# Mutating a nanobody against a bacterial nucleotidyl transferase domain protein

The target is a bacterial polymerase nucleotidyl transferase domain-containing protein.

Target sequence: MKSEELNVFRKLLAPIFRQKNVIKVVLFGSASRGSLTKKSDLDLMIIKETPKRFFDRYEEFDEIHALIKNRAIDILIYTPEELKNMSHRPFIKRILKEGKSIYEH

Starting nanobody, numbered sequentially along the chain: DVQLVESGGGLVQPGGSLRLSCAASGRTFSDYLMGWFRQAPGKAREFVVAITRRIPLNDAVSLEGRFTISRDNAKNTVYLQINSLRPEDTAVYYCASRKQRPLSGPNKPEKYDYWGQGTLVTVSS

Structure prediction before any mutation:
Amino acid sequence: MKSEELNVFRKLLAPIFRQKNVIKVVLFGSASRGSLTKKSDLDLMIIKETPKRFFDRYEEFDEIHALIKNRAIDILIYTPEELKNMSHRPFIKRILKEGKSIYEH
Amino acid sequence: DVQLVESGGGLVQPGGSLRLSCAASGRTFSDYLMGWFRQAPGKAREFVVAITRRIPLNDAVSLEGRFTISRDNAKNTVYLQINSLRPEDTAVYYCASRKQRPLSGPNKPEKYDYWGQGTLVTVSS
């Protein structure tokens, strides 16, 4: 993703992440590697403290789909402790190594 | 409309492995979130695992890693690899699909628009 396009997404999404007390958001996949097309998916890993079970976390982020209408959006939502405990998994390692931070509290 | 056909069920021994397949018809398969559910006799239908267009929705804790979902968008097929099979895994396994927008409720069967007829997995006791 070009730096200009990334900044547009940062500005668009930051109010949502701030309101929902998100700690960090990492963009991963093809968009993070600079091969973004207009049709490329946005792959987001959201890091947030929450007592909710994994699949109950998605509802509060549904409004992201309303703001970004022209792309498919993949979302993973983990707590900091969960992410630390999964840091050995190859998929998570790849996200942490290659991903681009688009939000930090 | 989408039609889903599961295959790969059968009788297996405890500790064995099975790979279930779900063949989908339709040009929009790559736009769909896909899920696997199962229903044991006398029990409610249970969510197993889901995959978005591109990534598995992996809970940090669930299922001890025995269930792995994958998809091949070129073949319009979703797979469920089940390892270390136990008698309590005996169930009819259902493939289901839904639109990915919004993503909420991937574990909720009422969010899924299309369902296969199911494939029976029996783990001998």

Every structure and binding effect described here is computed rather than measured.

## 1. What does Leu103Phe do in CDR3?

The nanobody's Leu103 rests against the target's Tyr58, Asp74 and Ile75, between a helix and a strand. The mutant scores below the starting design. Phenylalanine reaches further, to target residues including Phe61, Ile64 and His65, but the nanobody's Gln100, Pro102 and Ser104 all lose contacts. The larger ring probably displaces the surrounding loop.

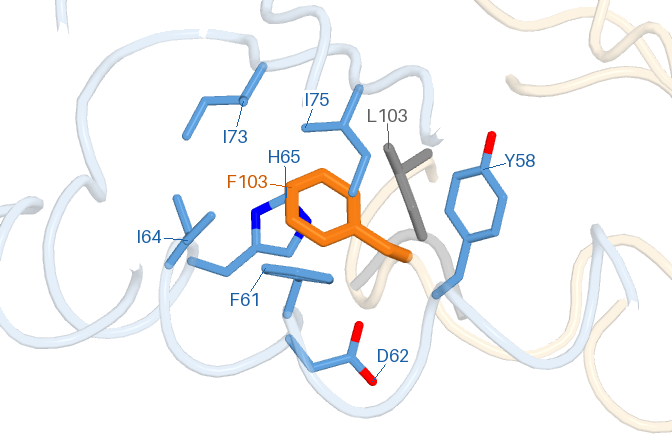
Leu103Phe near the target's Tyr58, Phe61 and Ile75, with the old side chain gray, the new one orange and target residues blue. Only one of the repeated predictions is pictured each time, with dashes for its possible hydrogen bonds; the text counts only contacts that most of the models share.

## 2. How does Arg101Lys fare?

Arg101 in CDR3 hydrogen-bonds to the target backbone at His65, Ile68 and Arg71, and touches His65 and Lys69. The mutation is expected to reduce affinity. Lysine retains only the His65 contact and the bond to Arg71. It has the same charge, but likely cannot span the backbone oxygens as arginine's broad tip does.

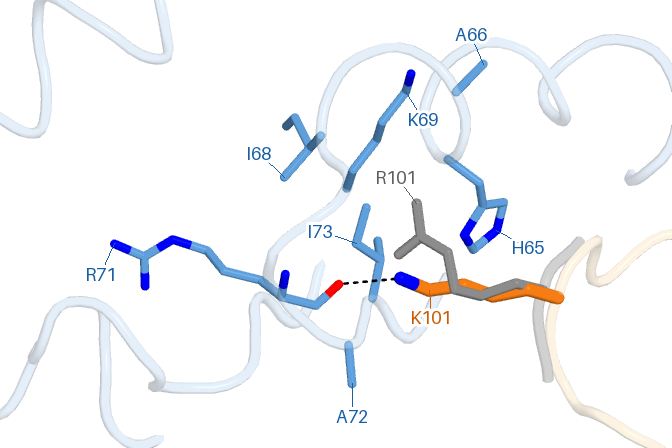
Arg101Lys beside the target's His65, Ile68 and Arg71.

## 3. What happens with Arg53Pro in CDR2?

Arg53 forms a salt bridge with the target's Asp41 and leans on Ala72. Proline here is predicted to impair binding. It makes no lasting contact with the target, and the lost charge pairing is the simplest explanation.

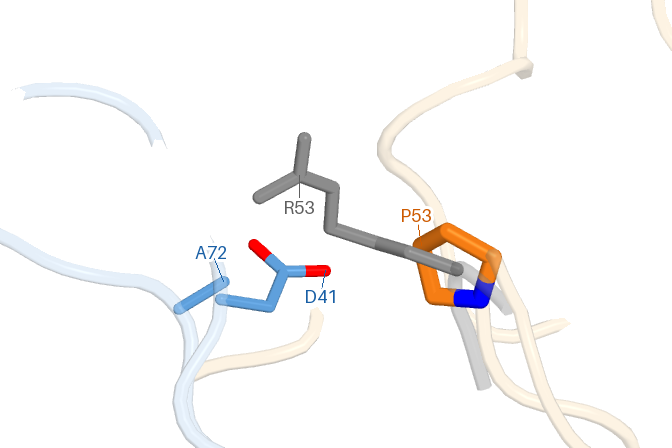
Arg53Pro with the target's Asp41 and Ala72.

## 4. What is the effect of Ser104Asn?

Ser104 in CDR3 lies against Tyr58 and Glu59 of a target helix, and hydrogen-bonds to Asp62 through both backbone and side chain. This mutant scores below the working design, still the starting sequence. Asparagine touches only Glu59, and the nanobody's Arg101 loses bonds to the target backbone. Though polar, asparagine may be too long to fit where serine does.

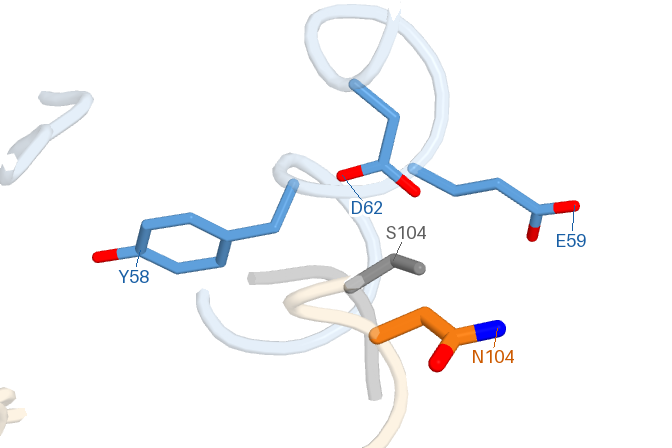
Ser104Asn alongside the target's Tyr58, Glu59 and Asp62.

## 5. And what about Ser104Phe?

This mutation replaces the same serine, bonded to the target's Asp62, with an aromatic ring. It is predicted to be damaging. Phenylalanine contacts Glu59 and Asp62 without hydrogen-bonding, while the nanobody's Gln100 and Arg101 give up bonds to the target backbone. Both replacements suggest that a small hydroxyl side chain suits this acidic spot.

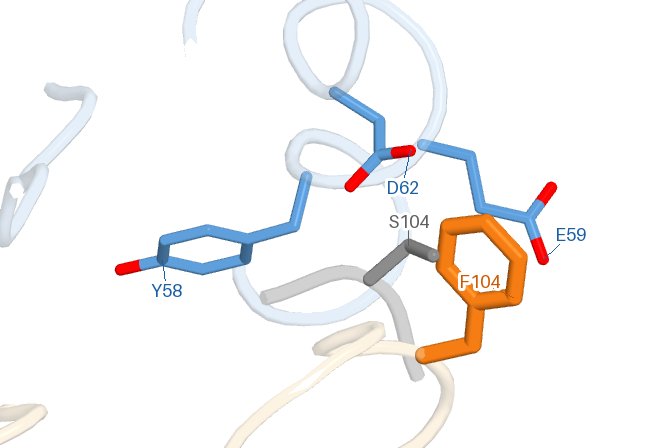
Ser104Phe next to the target's Tyr58, Glu59 and Asp62.

## 6. What follows from Asn107Tyr?

Asn107 in CDR3 sits against the target's Phe55. Tyrosine is expected to reduce affinity sharply. The complex can no longer be modelled with confidence, so contacts offer no explanation, though the ring may simply lack room.

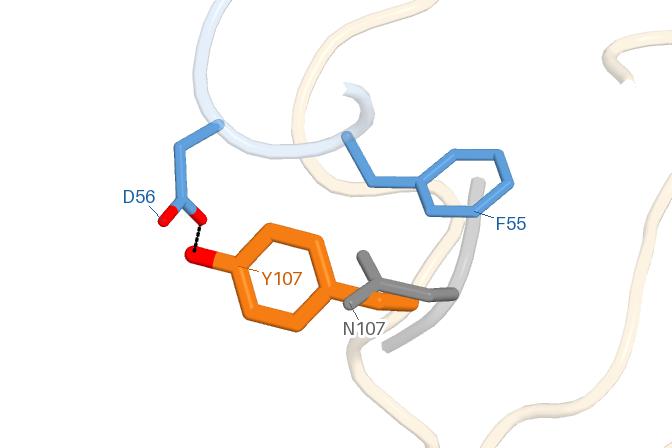
Asn107Tyr near the target's Phe55 and Asp56.

## 7. How does Thr52Lys affect CDR2?

Thr52 touches and hydrogen-bonds to Asp74 on a target strand. The mutant scores far below the working design, and no reliable binding arrangement emerges. A positive charge might seem a natural partner for aspartate, but this position probably needs threonine's short reach and hydroxyl.

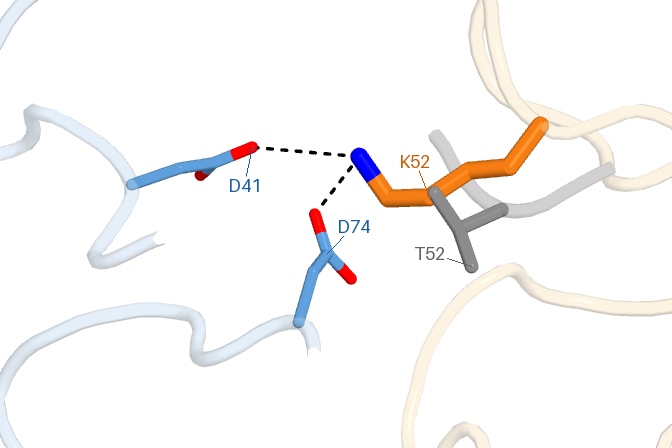
Thr52Lys with the target's Asp41 and Asp74.

## 8. What does Pro102Tyr change?

Pro102 in CDR3 lies against Asp62 and His65 of the target helix. The mutation is predicted to improve binding, and the mutant becomes the working design. Tyrosine keeps both contacts and extends to Ala66, although the nanobody's Arg53, Gln100 and Arg101 lose some of theirs. The benefit may come from releasing proline's hold on the backbone, or from having a longer side chain along the helix.

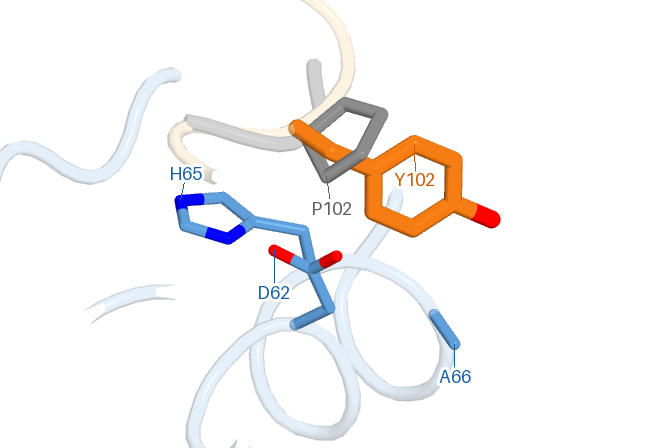
Pro102Tyr against the target's Asp62, His65 and Ala66.

## 9. What comes of Arg101Tyr?

In the working design, which now carries Tyr102, Arg101 only grazes the target's His65. Tyrosine in its place is predicted to be highly damaging. It also just brushes His65, and the nanobody's Tyr102 loses touch with the target's Ala66. These small changes do not explain so large an effect.

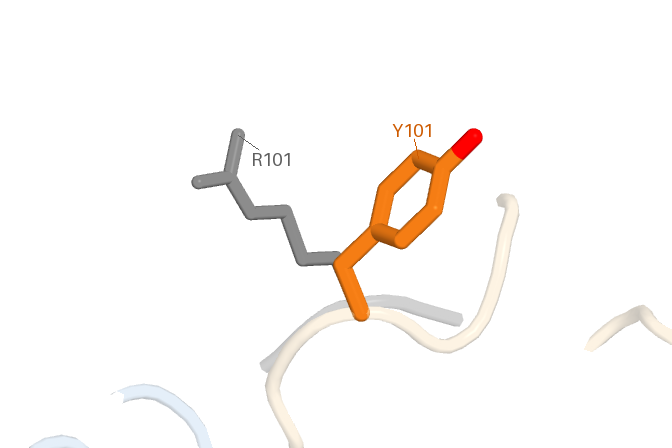
Arg101Tyr, with no target residue close enough to be drawn.

## 10. How does Arg54His perform?

Arg54 in CDR2 forms salt bridges with the target's Asp41, Asp43 and Asp74, and hydrogen-bonds to the Leu42 backbone. A large loss of affinity is expected for this mutant. Histidine hydrogen-bonds to the same aspartates, but the salt bridges and the Leu42 bond disappear. A short, mostly neutral side chain probably cannot offset such concentrated negative charge.

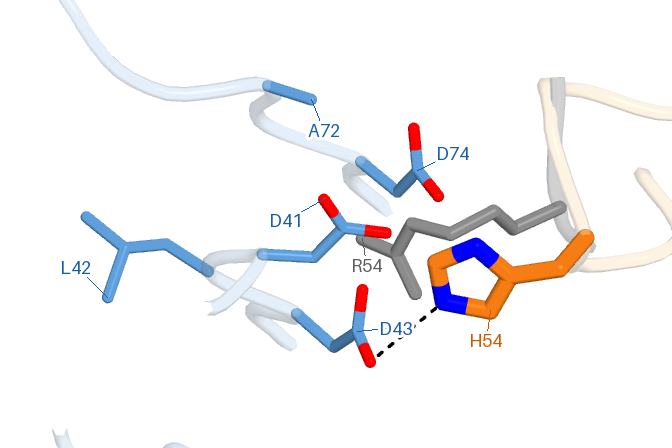
Arg54His among the target's Asp41, Asp43 and Asp74.

## 11. What does the charge reversal Asp59Arg do?

Asp59 in CDR2 rests on the target's Phe54. The mutation is predicted to impair binding severely. Arginine leaves Phe54 and only skims the target's Arg89 and Phe91. Its length, or repulsion from Arg89, could be responsible.

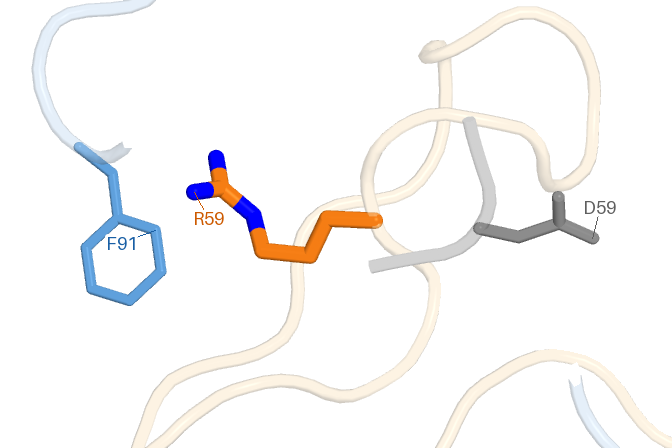
Asp59Arg near the target's Phe91, with the old binder laid onto the new pose.

## 12. What is the result of Leu57Gln?

Leu57 in CDR2 makes a nonpolar contact with the target's Phe55 in the working design. The mutant scores far below that design, and its placement on the target is uncertain. There are no new contacts to interpret, but a polar amide plausibly suits this hydrophobic surface poorly.

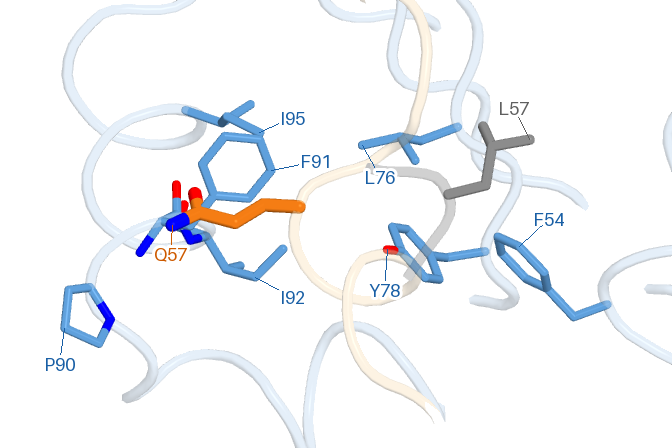
Leu57Gln laid onto the earlier design's pose, near the target's Phe54, Leu76, Tyr78 and Phe91.

## 13. How does Pro106Phe play out?

Pro106 in CDR3 touches the target's Phe55. This mutation is expected to enhance affinity, and it joins Pro102Tyr in the working design. Phenylalanine nestles against the target's Phe54, Phe55 and Tyr58, with no contacts lost elsewhere. Its ring likely covers this aromatic patch more fully than proline can.

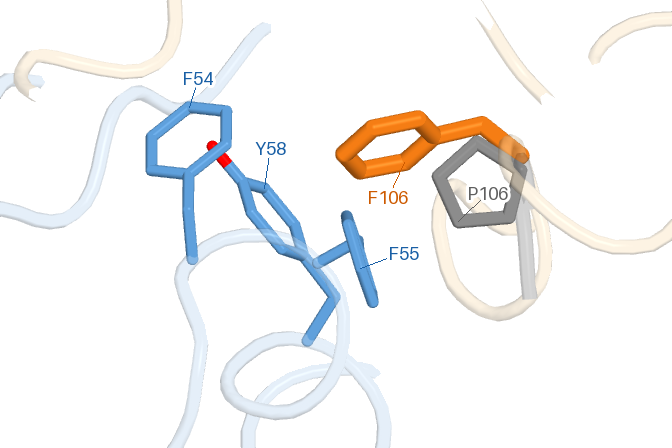
Pro106Phe with the target's Phe54, Phe55 and Tyr58.

## 14. What happens with Gln100Lys?

Gln100 in CDR3 hydrogen-bonds to the target's Asp74. Lysine is predicted to impair binding, even though it turns that bond into a salt bridge. The nanobody's Ile55 gains a contact with the target's Asp43, and its Tyr102 loses the one with Ala66. Since the nanobody's Arg54 already pairs with Asp74, another positive charge may crowd the site.

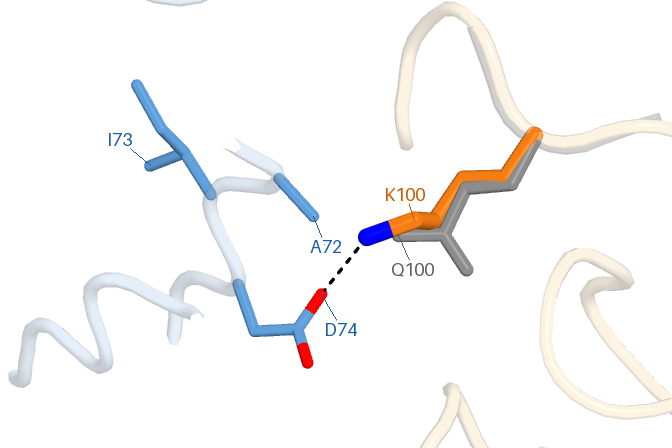
Gln100Lys beside the target's Ala72, Ile73 and Asp74.

## 15. What does Arg54Pro do?

Here proline replaces the CDR2 arginine that bridges the target's Asp41, Asp43 and Asp74. The mutation is predicted to be very damaging, and the complex has no dependable model. As with histidine, the missing positive charge is a likely cause, and proline may also distort the loop.

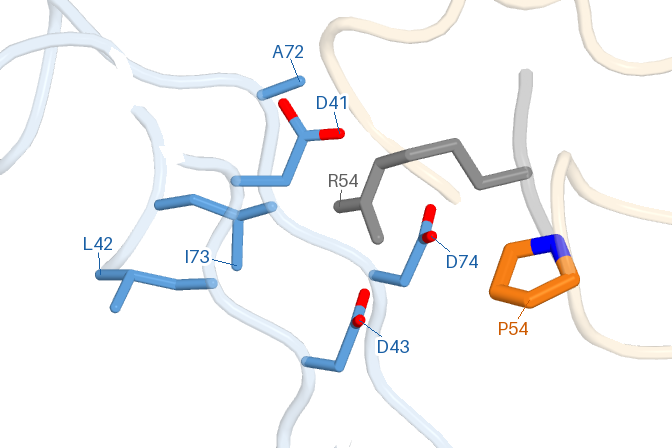
Arg54Pro with the target's Asp41, Asp43 and Asp74.

## 16. How does Thr52Val compare?

Valine has nearly the shape of Thr52, but lacks the hydroxyl that bonds to the target's Asp74. The mutant scores far below the working design. Valine still touches Asp74, without the hydrogen bond. The nanobody's Arg53 now pairs with Asp74, while its Arg54 loses the salt bridges to Asp41 and Asp43. Threonine's hydroxyl therefore seems to organize this charged network.

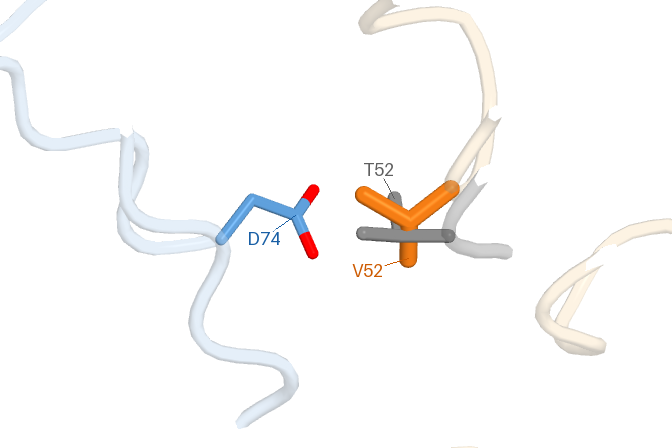
Thr52Val against the target's Asp74.

## 17. What is the effect of Ile55Ser?

Ile55 in CDR2 fits against the target's Phe28, Asp74 and Leu76. Serine is expected to reduce affinity. It gives up these contacts and touches the target's Phe91 instead. The nanobody's Arg53 and Arg54 pick up contacts, but these apparently cannot make up for leaving a largely hydrophobic surface uncovered.

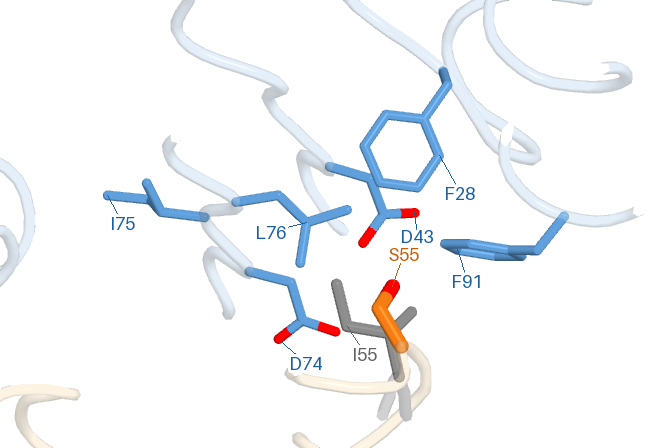
Ile55Ser near the target's Phe28, Leu76 and Phe91.

## 18. What does Tyr102Gln change?

Tyr102 in CDR3 lies along the target's Asp62, His65 and Ala66. Glutamine is predicted to be tolerated, scoring about level with the working design, which keeps its tyrosine. Glutamine touches only Asp62, so the earlier gain here may owe more to removing proline than to adding a ring.

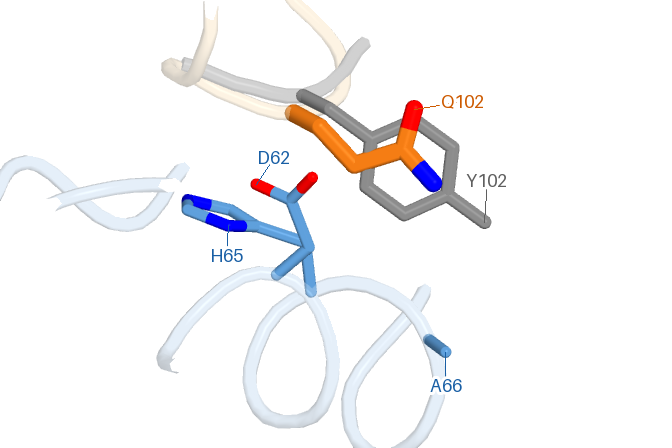
Tyr102Gln with the target's Asp62, His65 and Ala66.

## What does this target want from a binder?

The best design carries Pro102Tyr+Pro106Phe and scores far above the starting nanobody, with a confidently predicted interface.

Final sequence: DVQLVESGGGLVQPGGSLRLSCAASGRTFSDYLMGWFRQAPGKAREFVVAITRRIPLNDAVSLEGRFTISRDNAKNTVYLQINSLRPEDTAVYYCASRKQRYLSGFNKPEKYDYWGQGTLVTVSS

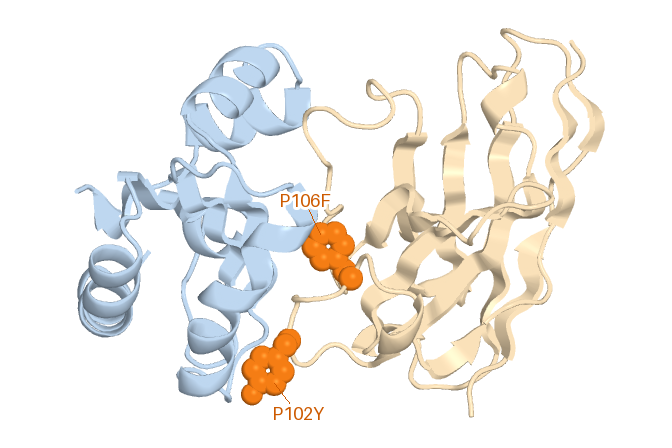
The whole final complex, with the target pale blue, the nanobody pale orange and the side chains that differ from the start as orange spheres.

At the target's acidic cluster of Asp41, Asp43 and Asp74, the predictions favor a precise set of nanobody partners: arginine at 54 for charge, threonine at 52 for its hydroxyl, and neutral glutamine at 100. The target's nonpolar surfaces call for hydrophobic side chains, with the nanobody's Ile55 against Phe28 and Leu76, its Leu57 at the edge of the aromatic patch, and its Phe106 against Phe54, Phe55 and Tyr58.

Along the target helix, the predictions favor leucine at nanobody position 103 and a small serine at 104, bonded to the target's Asp62. Position 102 is more permissive, accepting tyrosine or glutamine. The nanobody's Arg53 and Arg101 outscore the replacements tried, although neither holds a steady contact in the final model.

The predictions argue against extra bulk at nanobody positions 103, 104 and 107, polar residues at 55 and 57, and proline in place of the CDR2 arginines. They also disfavor new positive charges at 52, 59 and 100, even where a target aspartate lies within reach.